# Fitting a nanobody to a HAD-like protein

A tyrosine on a helix of the target, a HAD-like protein, meets an arginine and two phenylalanines of the starting nanobody. Around it lie charged side chains and a loop with accessible backbone.

Target: MASKIDFEPKYITFDCYGTLTNFSSMDGLAREMYSDRLQGEDLERFVTLFSGYRFDECLGPYKPYKDCLVDAVKRACDQTGVAFNQEEAEKFYYAVPTWGPHPDVPGGLRRLASKYKLVILSNASEEHIYQNVEKLGAPFHAVYTAQQTQSYKPRMQGFEYMFGKLGCKPEDVLHVSASLKHDLFTTEAMGTKHMAFVNRTGKLPKPDFHHYEVKGIDELATLLGL

Starting binder: QVQLVESGGALVQPGGSLRLSCAASGFTVSDYDMRWYRQAPGKEREWVATIERGDGDTAYEDSVKGRFTISRDDARNTVYLQMNSLKPEDTAVYYCAKFYWDESALRNRFSWGQGTQVTVSS

All structures and binding effects here come from computation, not experiment. Numbering runs sequentially along each chain, without an antibody scheme, and residues are the binder's unless assigned to the target. Each variant is built on, and compared with, the best design so far, called the template.

## CDR3 and the target's helix and loop

The first variant combines F99Y and N108W. Phe99 rests against target Tyr130 and Val133, while Asn108 hydrogen-bonds to the target backbone at Val133 and Ala138. Per the model, binding moves sharply downward, and the template stays. No reliable pose emerges; tryptophan may be too bulky for asparagine's place, though either mutation could be responsible.

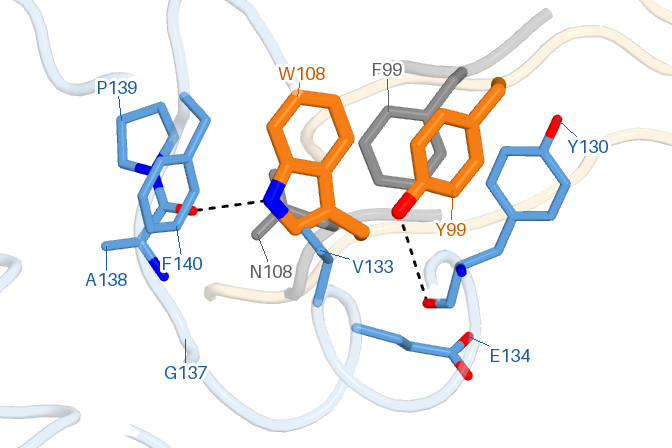
N108W and F99Y are shown near target Tyr130, Val133 and Ala138, with old side chains gray, new ones orange and target residues blue. In every panel, a dashed line is a polar contact in that particular model; the text counts only contacts that most of the models share.

Next come R53K and W101F. Arg53 hydrogen-bonds to the backbone of target His141, and Trp101 covers the target loop at Gly137, Ala138 and Pro139. The model estimates that the pair boosts binding, and this becomes the template. Both replacements keep those contacts, while Arg107 gains a salt bridge to target Glu134 and Phe99 leaves target Val133. A smaller ring may let CDR3 settle differently, but neither mutation is tested alone.

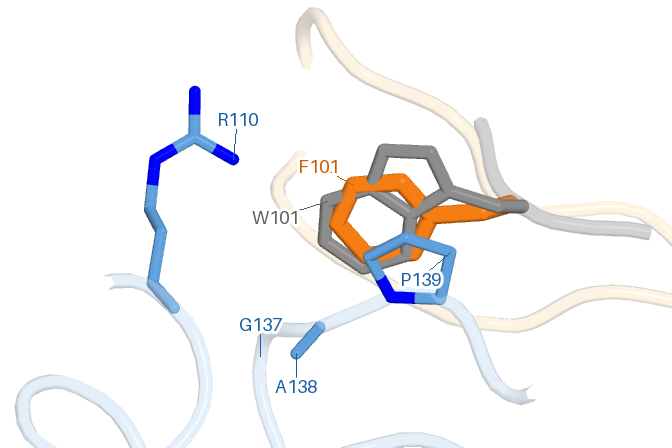
W101F is shown beside target Gly137, Ala138 and Pro139.

## Arginines facing the target's glutamates

R35L and R107K alter two salt bridges. Arg35 pairs with target Glu126 and hydrogen-bonds to target Tyr130; Arg107 pairs with target Glu134. Predicted affinity decreases relative to the template. The pose shifts, with Leu35 still touching target Tyr130 and Lys107 finding no lasting partner. New contacts from Asp33 and Trp47 apparently cannot repay the lost charge pairs.

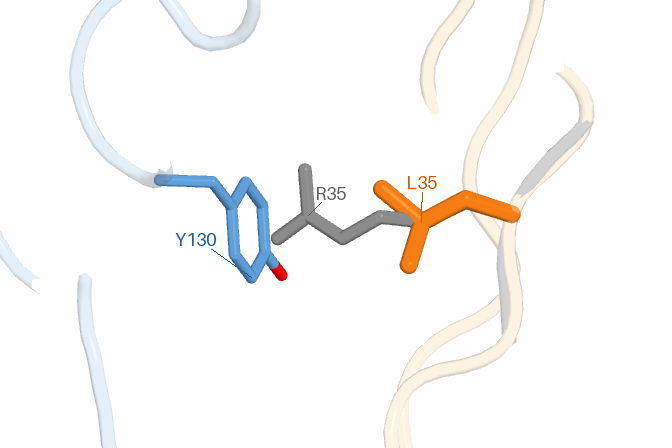
R35L is shown at target Tyr130, with the old binder laid onto the new pose.

Another variant carries E52D, R107G and F110L. Glu52 grazes target Tyr144 and Lys165, Arg107 lies along target Glu134 and Lys135, and Phe110 leans on target Tyr130. Modelled binding moves far downward, leaving no dependable pose. Glycine cannot form the salt bridge and may loosen CDR3, although the three effects cannot be separated.

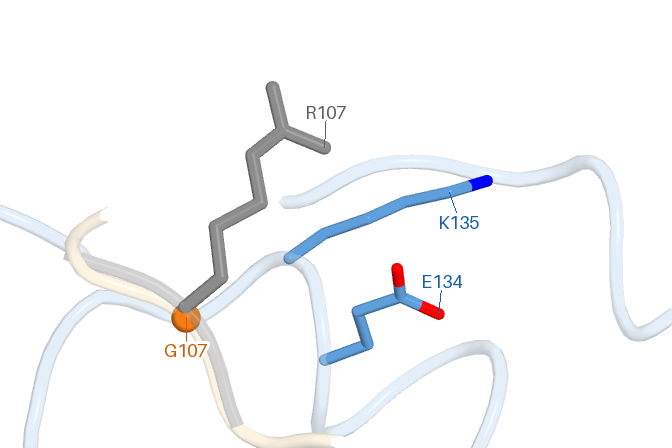
R107G is shown beside target Glu134 and Lys135.

R35T and F101I replace the arginine bridging target Glu126 and Tyr130 and the ring covering the target loop. The model estimates greatly diminished binding and cannot place the binder confidently. Threonine lacks arginine's reach and charge, and branched isoleucine probably covers the loop less well than a flat ring.

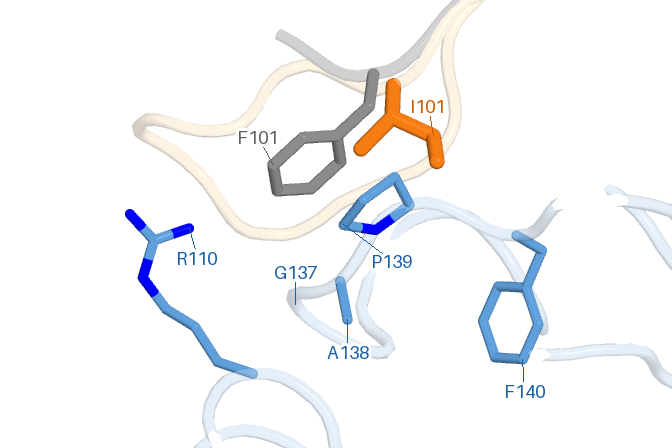
F101I is overlaid on the template's pose near target Gly137, Ala138 and Pro139.

## CDR3 between target Arg110 and Val133

F101W, E103D and N108R arrive together. Phe101 covers the target loop, Glu103 forms a salt bridge with target Arg110, and Asn108 bonds to the target backbone. Computed affinity falls steeply, with no trustworthy pose. Since the starting design accommodates Trp101, suspicion falls more on the shortened acid or the long Arg108.

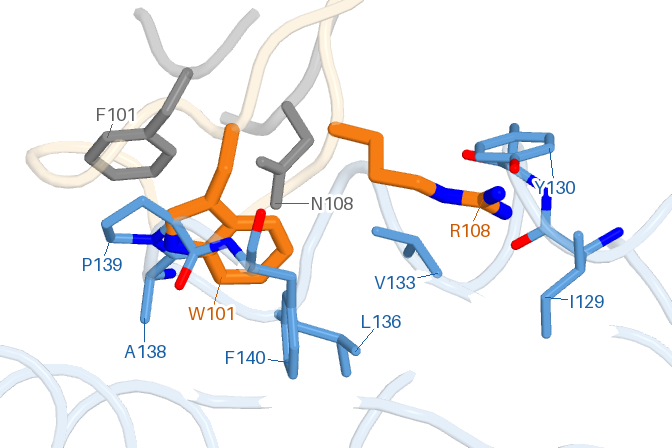
N108R and F101W are overlaid on the template's pose near target Tyr130, Val133 and Pro139.

L106K and N108I change the leucine touching target Arg110 and the asparagine beside target Val133. Per the model, binding drops a long way, and the pose is uncertain. Lysine may be repelled by target Arg110, while isoleucine's side chain cannot make asparagine's hydrogen bonds.

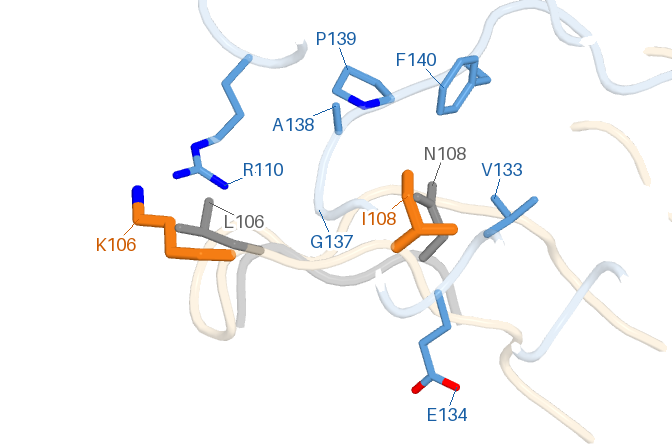
N108I and L106K are shown near target Arg110, Val133 and Ala138.

## CDR2 at target Lys165, alongside CDR3

The next mutations are D57T, T58I and F110Y. Asp57 forms a salt bridge with target Lys165, which Thr58 only brushes, and Phe110 meets target Tyr130. The model estimates diminished binding. Thr57 and Tyr110 retain their neighbors, but the bridge disappears and Ile58 makes no stable contact. That lost bridge may contribute, as may reduced packing by Trp47 and Arg107.

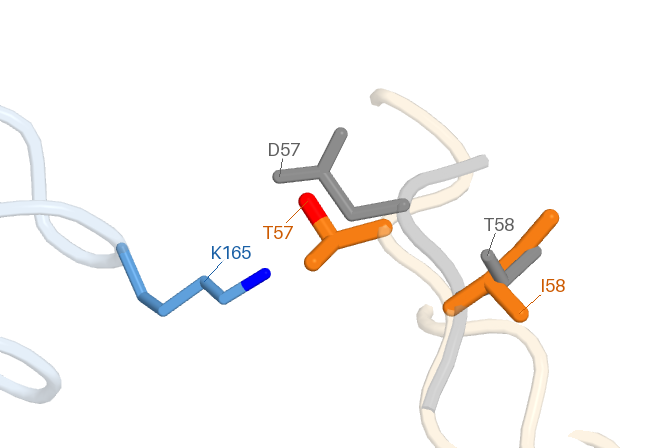
D57T and T58I are shown beside target Lys165.

L106Y and N108K revisit Leu106's contact with target Arg110 and Asn108's bonds to target Val133 and Ala138. Predicted affinity decreases greatly, and no convincing pose remains. Lysine can donate hydrogen bonds but is probably too long to reproduce asparagine's geometry; tyrosine's bulk may also matter.

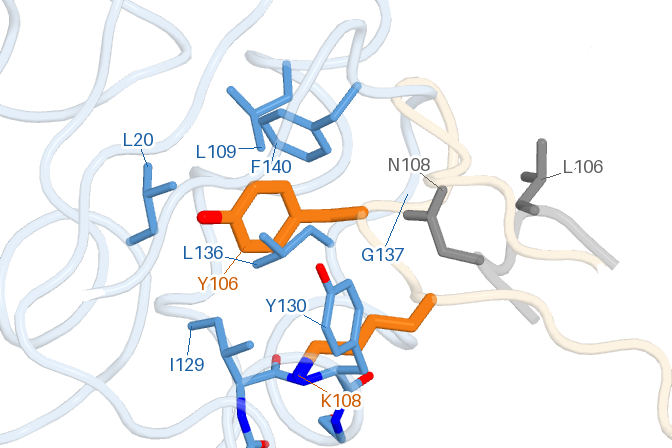
N108K and L106Y are overlaid on the template's pose near target Tyr130, Leu136 and Gly137.

D57N, T58M and F101Y alter two residues facing target Lys165 and the ring on the target loop. Modelled binding moves downward. Asn57 hydrogen-bonds to target Tyr161 and Tyr101 to the backbone of target Gly137, while Met58 has no steady partner. The added bonds seemingly fail to offset the lost salt bridge at 57 and reduced packing by Trp47 and Arg107.

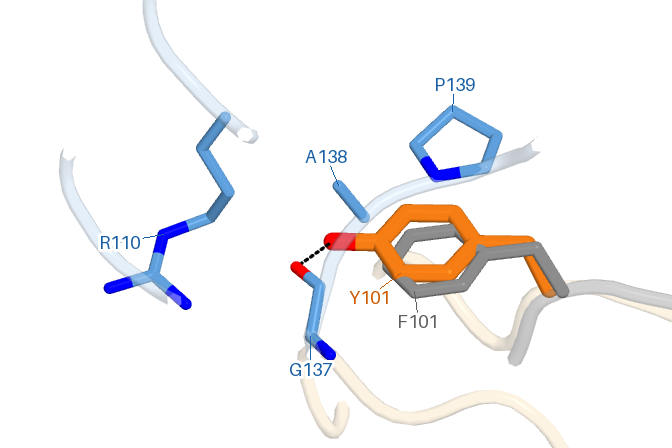
F101Y is shown beside target Gly137, Ala138 and Pro139.

## Along CDR3

R107K and N108R change neighbors that hold target Glu134 and the nearby backbone. The model estimates much weaker binding, without a settled pose. Keeping the charge at 107 may not preserve its reach, and arginine at 108 probably cannot fit where a compact amide does.

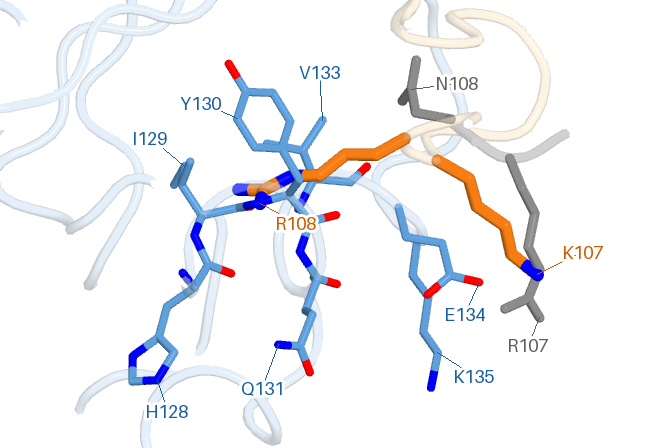
N108R and R107K are overlaid on the template's pose near target Val133, Glu134 and Lys135.

F99Y, F101W and L106K replace residues touching the target's Tyr130, loop and Arg110, respectively. Computed affinity lands far below the template's. There are no reliable contacts to explain why, but F99Y and L106K each recur from poorly performing variants, making both suspects.

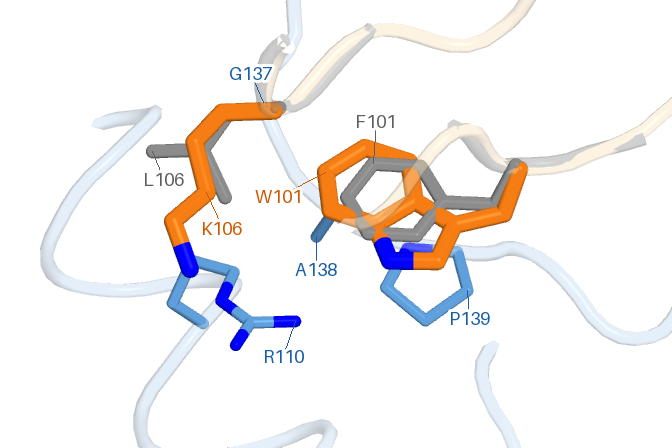
F101W and L106K are shown near target Arg110, Gly137 and Pro139.

## From target Tyr130 to Lys165

K53R, D57Q and F110L span the site. Lys53 bonds to the backbone of target His141, Asp57 pairs with target Lys165, and Phe110 contacts target Tyr130. Per the model, binding moves strongly upward, and all three mutations enter the template. Arg53 only skims target Phe140 and His141, Gln57 hydrogen-bonds to the backbone of target Lys165, and Leu110 keeps the tyrosine contact. Trp47 gains a backbone hydrogen bond to target Glu127. The binder may sit more comfortably, but these contacts do not fully explain so large a gain or single out one mutation.

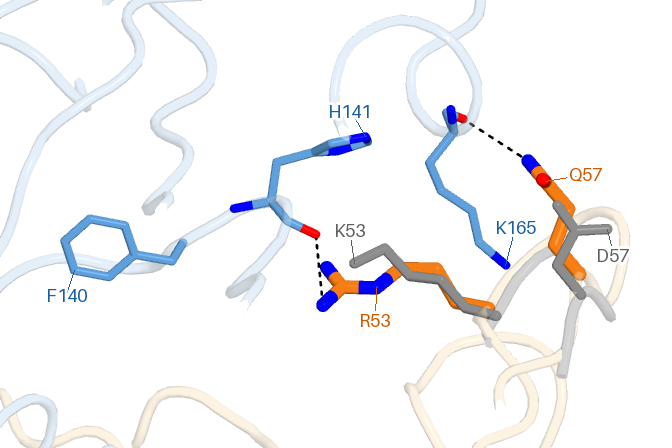
K53R and D57Q are shown near target Phe140, His141 and Lys165.

R35M and R53K replace one arginine engaging target Glu126 and Tyr130 and another lightly touching target His141. The model estimates severely diminished binding, with no clear pose. Because the previous template accommodates Lys53, losing Arg35's charge and hydrogen bond is the likelier cause.

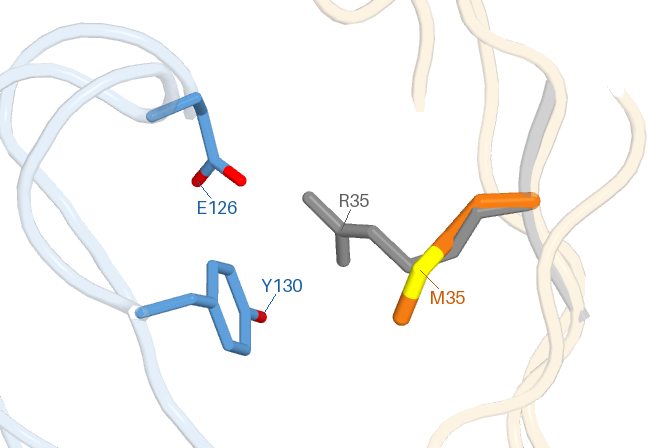
R35M is overlaid on the template's pose beside target Glu126 and Tyr130.

T58K and F101N alter Thr58, whose backbone now bonds to target Lys165, and Phe101 on the target loop. Predicted affinity decreases sharply, and the binder's placement is unresolved. Asparagine probably sacrifices the ring's broad packing surface, while Lys58 may repel target Lys165.

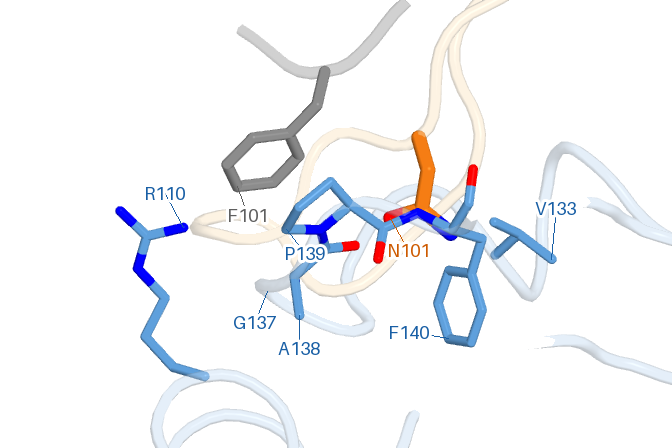
F101N is shown beside target Gly137, Ala138 and Pro139.

## The whole interface

The best design differs from the start by D57Q, W101F and F110L, with position 53 restored to arginine. It is predicted to bind far better than the start, through a confidently modelled interface.

Final binder: QVQLVESGGALVQPGGSLRLSCAASGFTVSDYDMRWYRQAPGKEREWVATIERGDGQTAYEDSVKGRFTISRDDARNTVYLQMNSLKPEDTAVYYCAKFYFDESALRNRLSWGQGTQVTVSS

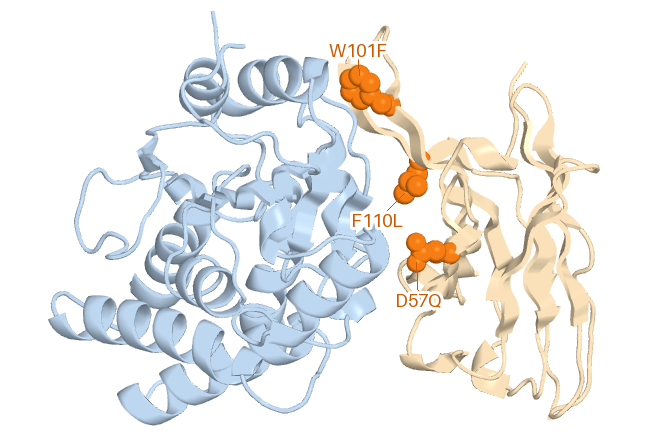
The final complex shows the target in pale blue and the binder in pale orange, with side chains that differ from the start as orange spheres.

The predictions favor surrounding target Tyr130 with Arg35, which also pairs with target Glu126, and nonpolar side chains, Phe99 and Leu110. Framework Trp47 packs nearby. The target loop suits an aromatic ring at 101, with phenylalanine in the best design, and a compact Asn108 bonding to backbone. Arg107 and Glu103 complement target Glu134 and Arg110, while Gln57 reaches the backbone of target Lys165 without needing a salt bridge.

The predictions disfavor variants that replace Arg35, Arg107 or Asn108, remove the ring at 101, add hydroxyls to the contacting phenylalanines, or put lysine beside the target's positive charges at binder positions 58 and 106. Because every variant combines mutations, these individual preferences remain inferences.